The starting design is a nanobody that sits across the strands and neighbouring loops of a MarR family winged helix-turn-helix transcriptional regulator from Rhizobium. All structures and binding changes here are computer predictions, not measurements.

Target: MIEPESIGFLIAETARLQRSEFEKRIAGAGFELTPGEARALLVIGNRSGCRQNEIAEKMGVEPMTMSGYIDKLESLELVARLPDPTDRRARNVVMTPKAEPMLAEIRQLAKMLLSDMVSEMAEGEREALHSALKIVKAALVSMSASRDAE

Starting nanobody: QVQLVESGGGLVQAGGSLRLSCAASGNIFYVGIYGWYRQTPGSQRELVATIAMPKRYGAGNTNYVDSVKGRFTISGDNAKNTVYLQMSSLKPEDTAVYYCNLFQYDLGRKEVYEYWGQGTQVTVSS

Backbone model:
Amino acid sequence: MIEPESIGFLIAETARLQRSEFEKRIAGAGFELTPGEARALLVIGNRSGCRQNEIAEKMGVEPMTMSGYIDKLESLELVARLPDPTDRRARNVVMTPKAEPMLAEIRQLAKMLLSDMVSEMAEGEREALHSALKIVKAALVSMSASRDAE
Amino acid sequence: QVQLVESGGGLVQAGGSLRLSCAASGNIFYVGIYGWYRQTPGSQRELVATIAMPKRYGAGNTNYVDSVKGRFTISGDNAKNTVYLQMSSLKPEDTAVYYCNLFQYDLGRKEVYEYWGQGTQVTVSS
Repeated sequence: MIEPESIGFLIAETARLQRSEFEKRIAGAGFELTPGEARALLVIGNRSGCRQNEIAEKMGVEPMTMSGYIDKLESLELVARLPDPTDRRARNVVMTPKAEPMLAEIRQLAKMLLSDMVSEMAEGEREALHSALKIVKAALVSMSASRDAE
Repeated sequence: QVQLVESGGGLVQAGGSLRLSCAASGNIFYVGIYGWYRQTPGSQRELVATIAMPKRYGAGNTNYVDSVKGRFTISGDNAKNTVYLQMSSLKPEDTAVYYCNLFQYDLGRKEVYEYWGQGTQVTVSS
């Protein structure tokens, strides 16, 4: 087993390369959004109505950075902030109908990137990769949840 | 104006199930969050569950109060402007009047409005 190609190294490196390629494709498509803002819209569109801080955690960005992304998306009328029912100081971010065509384009770029990434894999290999990554993700989420509870 | 009408309440034995419906009518902009709340006499209304309106490309986020997690499921059908609360493994402490709520963003006025239904009684007997 080669240390530079350990599972841990490969996970980190492929994540970096995937994000870099996604950003290049977003930049090349001519949206009125930076790659970070496009990622934010994709995450919000995947689950409308999340708290702003939950979206930031999913994206791995600081709260102020996330606020800047949402400010931009709101200025373009792609999202809206609504009061959180349980904490009036929190905001839930919802997608507007105006965002749907742009989100569809961003989703298509993400789907094409995924297709290109796995194009040389047999279907069984794709299924195995998906299953293994779900297990690894669950373990990492569990470790983080245990640490935050302390 | 939006009107919310709840239905599906009633009397059920402990361990049983009920499905509540909340039908919305009027000016629906599809930019909003529905909620189910419940209230017993002498208490403030308690949030039970919320769902953001589903979109063409994704799911609406759902949240639940801890006491109902795993037992209640909130869902929606935008084509029917209806939100559901599926309640399973009901306990006597779930006895309450259940209210439907909607926070909606008015696209033209760029303002948030809140609407409530009249409530439906759920009674869980021992």

Numbering runs sequentially along each chain, with no antibody scheme. The binder's CDR1 and CDR3 cover strand residues including the target's Ala80, Leu82, Pro83 and Val94. CDR2 reaches the target's Glu100, while binder Ala59 and Asn61 form backbone hydrogen bonds with its Ser48.

## Variant 1: position 103

Changing phenylalanine 103 to leucine in CDR3 is predicted to improve binding. The ring meets only the target's Pro83, whereas leucine also reaches Leu82, so a branched aliphatic group probably fits this nonpolar patch better. Binder Lys110 loses its salt bridge to target Glu77, but the change is kept.

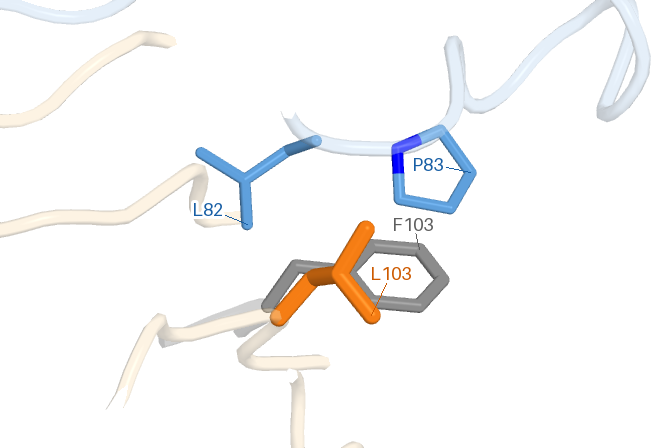
Phenylalanine 103 (old, gray) to leucine (new, orange), beside the target's Leu82 and Pro83 (blue). Dashes in these pictures mark polar contacts in a single prediction; a bond that most other predictions lack is treated as absent in the text.

## Variant 2: position 31

Valine 31 to phenylalanine in CDR1 scores far below the best design so far. Valine rests against the target's Val94 and Thr96; the ring lies toward Thr96 and Pro97 instead, and binder Lys55 loses its hold on target Met95. The ring may be too bulky here.

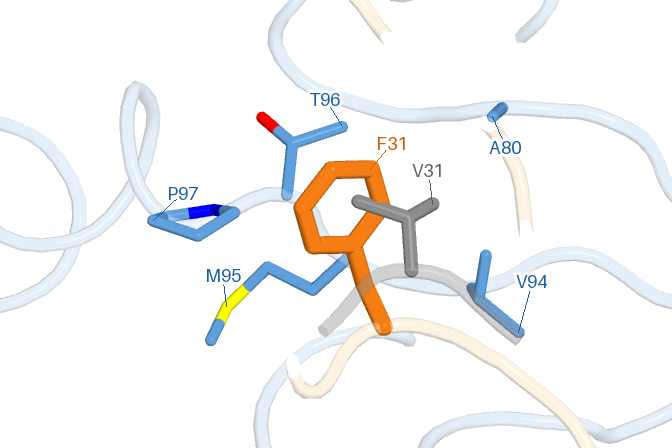
Valine 31 to phenylalanine, near the target's Val94, Thr96 and Pro97.

## Variant 3: positions 30 and 57

Together, tyrosine 30 to glutamate in CDR1 and tyrosine 57 to valine in CDR2 are predicted to impair binding. Both tyrosines only graze the target, while Glu30 meets its Pro97 and Val57 its Glu100. Neither pairing is chemically complementary, which may explain why closer contact brings no benefit.

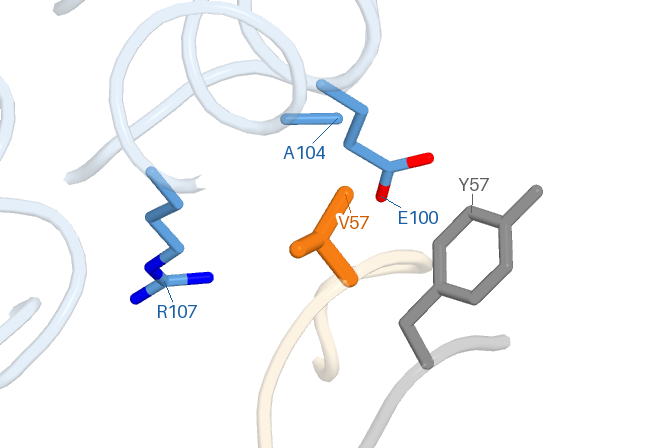
Tyrosine 57 to valine near the target's Glu100 and Arg107, with the old binder overlaid on the new pose.

## Variant 4: positions 31 and 32

With valine 31 to isoleucine and glycine 32 to alanine, the variant scores below the best design so far. Ile31 trades the target's Thr96 for Leu82, and Ala32 finds no lasting partner. Binder Tyr30 gains a hydrogen bond to target Glu100, but Lys55 lets go of target Met95. Either change could be responsible.

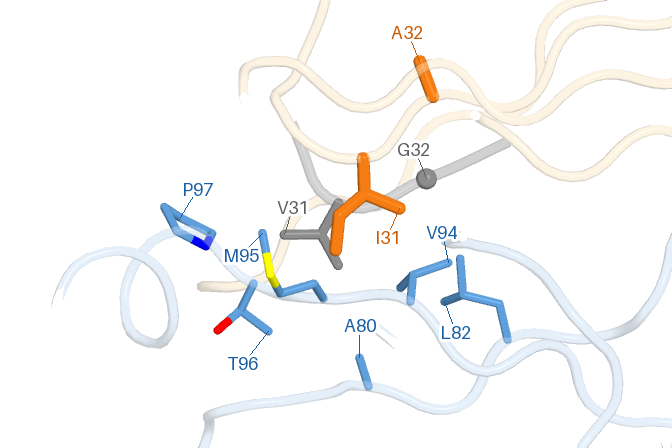
Valine 31 to isoleucine and glycine 32 to alanine, near the target's Leu82, Val94 and Thr96.

## Variant 5: position 50

Threonine 50 to leucine in CDR2 is predicted to impair binding sharply. Both side chains touch the target's Pro85, and binder Glu114 loses a salt bridge to target Arg88. The contacts hardly explain so large a drop, though leucine may crowd the proline.

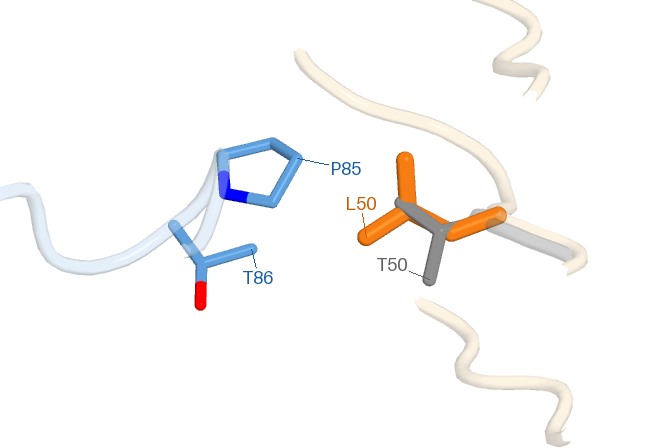
Threonine 50 to leucine, beside the target's Pro85 and Thr86.

## Variant 6: position 114

Glutamate 114 to aspartate in CDR3 scores about level with the best design so far and is not kept. The shorter acid gives up the salt bridge to the target's Arg88, suggesting that this pairing contributes little.

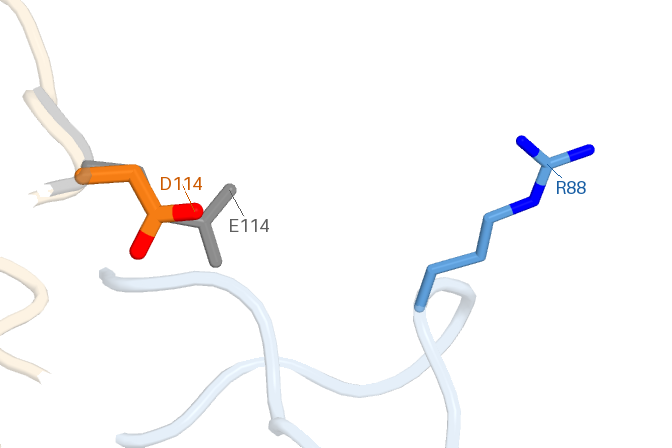
Glutamate 114 to aspartate, with the target's Arg88.

## Variant 7: positions 57 and 107

Combining tyrosine 57 to lysine with leucine 107 to tyrosine in CDR3 is predicted to impair binding. Lys57 loses the faint contact with the target's Arg107, a like charge. Binder Tyr107 keeps leucine's contact with target Thr96 and adds a hydrogen bond to it, while Lys55 loses its bond to target Met95. The two effects cannot be separated.

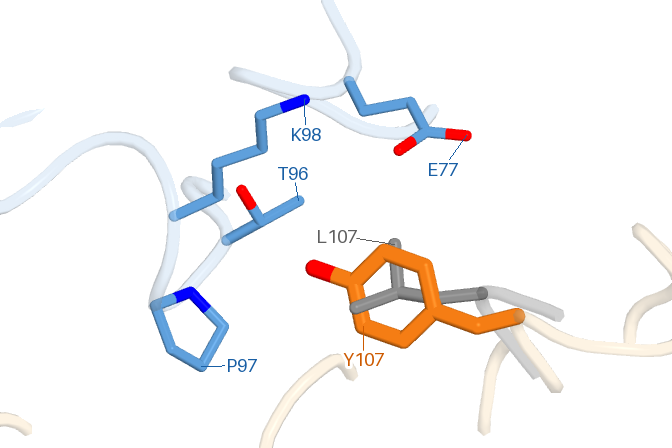
Leucine 107 to tyrosine, near the target's Glu77 and Thr96.

## Variant 8: positions 29 and 107

Phenylalanine 29 to arginine in CDR1, paired with leucine 107 to tyrosine, scores below the best design so far. Either residue at 29 only brushes the target's Pro97. Tyr107 again hydrogen-bonds to target Thr96 and now touches Glu77, but binder Leu103 leaves target Pro83. Two setbacks cast suspicion on the tyrosine without isolating it.

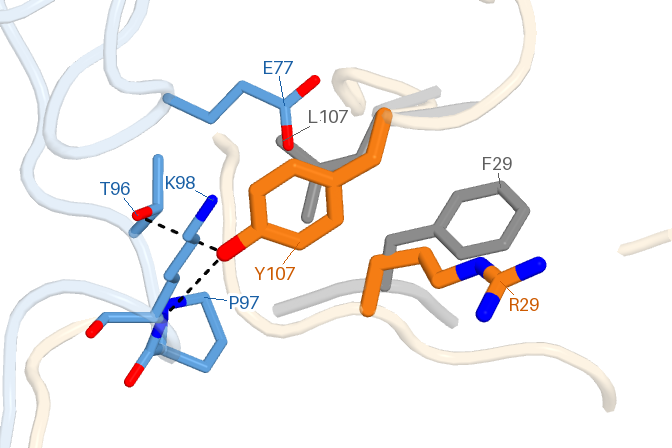
Leucine 107 to tyrosine and phenylalanine 29 to arginine, with the target's Glu77, Thr96 and Pro97.

## Variant 9: positions 55 and 107

Lysine 55 to glycine in CDR2, with leucine 107 to phenylalanine, scores above the best design so far. Phe107 extends from the target's Thr96 to Ala80 and Glu77. Gly55 gives up the hydrogen bond to target Met95, so that bond appears dispensable, while the backbones of binder Arg56 and Ala59 gain bonds to target Glu100 and Asn46. Broader ring contact and a more flexible CDR2 could both contribute. Both changes carry forward.

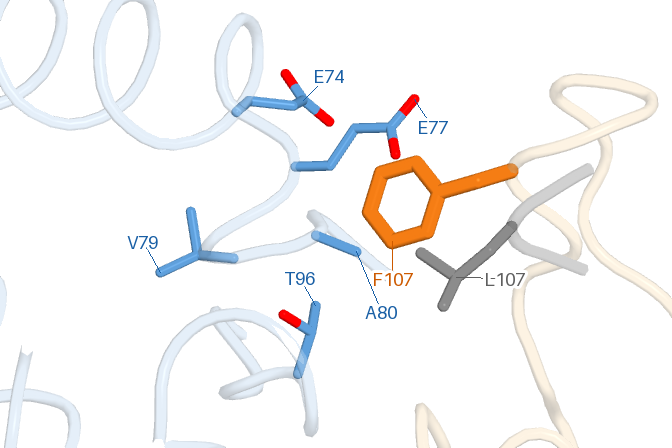
Leucine 107 to phenylalanine, near the target's Glu77, Ala80 and Thr96.

## Variant 10: positions 58 and 59

Changing glycine 58 to proline and alanine 59 to leucine in CDR2 is predicted to impair binding. Pro58 moves closer against the target's Asn46, but residue 59 loses its backbone hydrogen bonds to target Asn46 and Ser48. Rigidity, bulk or both may spoil the alignment these bonds need.

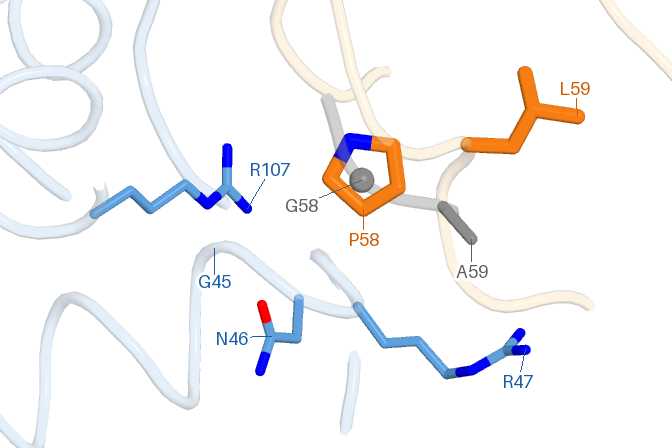
Glycine 58 to proline and alanine 59 to leucine, beside the target's Asn46 and Arg47.

## Variant 11: position 114

In the updated design, glutamate 114 to aspartate leaves predicted binding essentially unchanged. Neither acid engages the target consistently now, and glutamate stays.

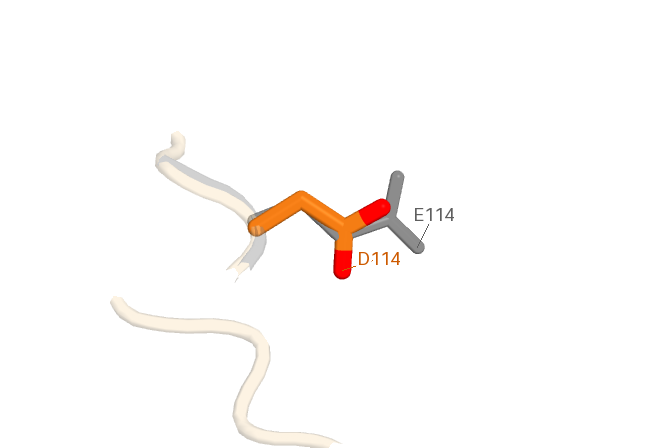
Glutamate 114 to aspartate, with no target residue near enough to show.

## Variant 12: positions 53 and 112

Methionine 53 to isoleucine in CDR2, plus valine 112 to alanine in CDR3, is predicted to improve binding. Residue 53 loses a backbone hydrogen bond to the target's Ser48, and Ala112 largely withdraws from target Leu82 and Pro83. Binder Leu103 gains contact with that same pair, perhaps because its smaller neighbour makes room. Both changes are kept, with their shares unresolved.

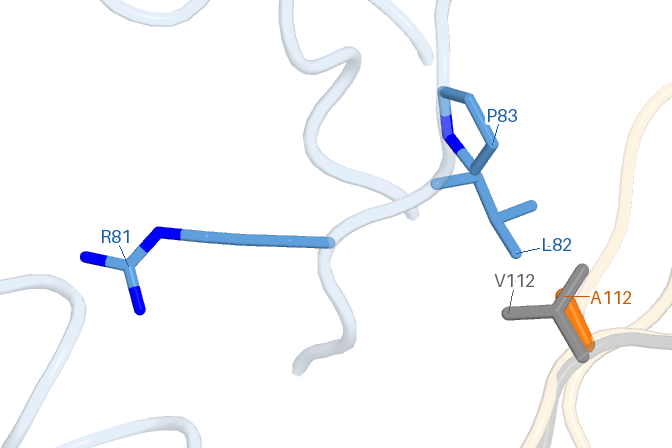
Valine 112 to alanine, beside the target's Leu82 and Pro83.

## Variant 13: positions 54 and 107

The variant with proline 54 to leucine in CDR2 and phenylalanine 107 to tyrosine scores far below the best design so far. Leu54 loses proline's light touch on the target's Ser48. Tyr107 leaves target Glu77 and Ala80 for Lys98, keeping Thr96, and the binder settles differently. The hydroxyl may misplace the ring, or losing proline may reshape CDR2.

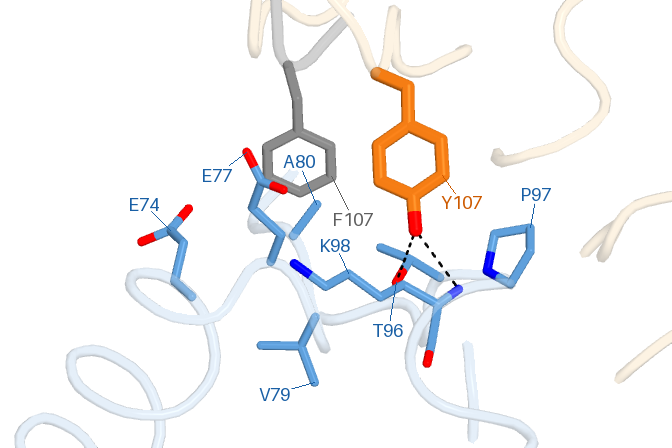
Phenylalanine 107 to tyrosine, among the target's Glu77, Ala80, Thr96 and Lys98.

## Variant 14: positions 58 and 103

A large predicted loss of binding follows glycine 58 to arginine with leucine 103 to glutamine. Where glycine makes little contact, Arg58 forms a salt bridge with the target's Glu100 and a hydrogen bond to its Met95. Gln103 swaps nonpolar contact with target Pro83 for a hydrogen bond to its backbone. However, the binder repositions, and Ala59 and Asn61 lose their backbone bonds to the target's Asn46–Ser48 stretch, which likely outweighs the gains.

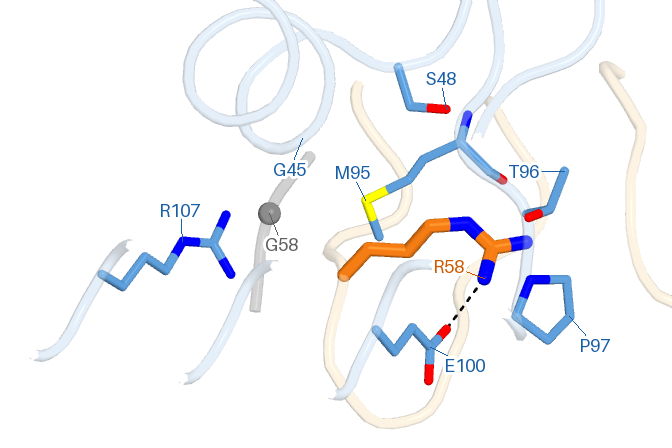
Glycine 58 to arginine, near the target's Ser48, Met95 and Glu100.

## Variant 15: position 31

Valine 31 to glutamine makes no clear difference to predicted binding, so valine remains. Both rest against the target's Thr96, suggesting that this spot accepts a flexible polar chain more readily than a ring.

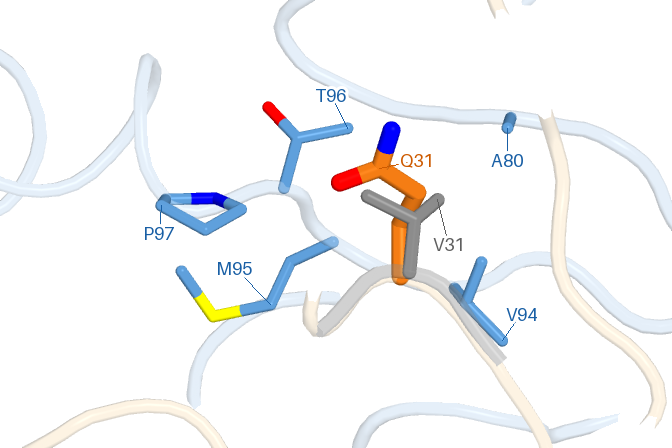
Valine 31 to glutamine, beside the target's Thr96.

## Variant 16: positions 103 and 105

Leucine 103 to glycine with tyrosine 105 to arginine in CDR3 scores far below the best design so far. Arg105 keeps tyrosine's contacts with the target's Ala80 and Leu82, adding a salt bridge to Glu74 and a hydrogen bond to the Arg81 backbone. Gly103 leaves target Leu82 and Pro83 largely uncovered, a plausible cause, although arginine may also cost something.

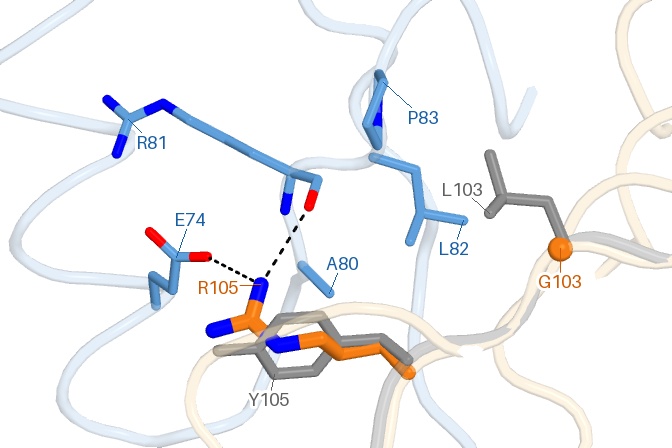
Leucine 103 to glycine and tyrosine 105 to arginine, near the target's Glu74, Ala80, Leu82 and Pro83.

## What the target wants

Variant 12 is the best overall and scores far above the start, with a confidently predicted interface. It carries Ile53, Gly55, Leu103, Phe107 and Ala112.

Final nanobody: QVQLVESGGGLVQAGGSLRLSCAASGNIFYVGIYGWYRQTPGSQRELVATIAIPGRYGAGNTNYVDSVKGRFTISGDNAKNTVYLQMSSLKPEDTAVYYCNLLQYDFGRKEAYEYWGQGTQVTVSS

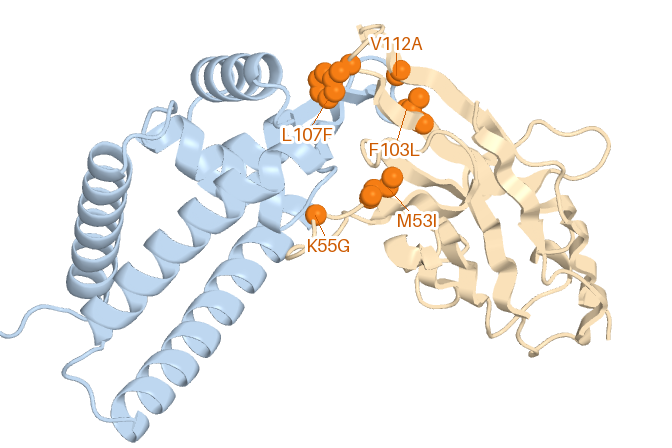
The final complex, with the target pale blue, the binder pale orange and side chains that differ from the start as orange spheres.

The predictions favor nonpolar coverage of the target's strands. Binder Ile33 covers target Leu82, Asn92 and Val94, aliphatic Leu103 covers Leu82 and Pro83, and aromatic Tyr105 and Phe107 flank Ala80. They also favor backbone hydrogen bonds from binder Ala59 and Asn61 to the target's Asn46–Ser48 stretch, with small residues at binder positions 58 and 59.

They disfavor phenylalanine at binder position 31 and leucine at 50. Tyrosine at 107 and glycine or glutamine at 103 also look unpromising, though each appears only alongside another change. Extra salt bridges offer no predicted rescue when the nonpolar coverage or backbone pairing is lost.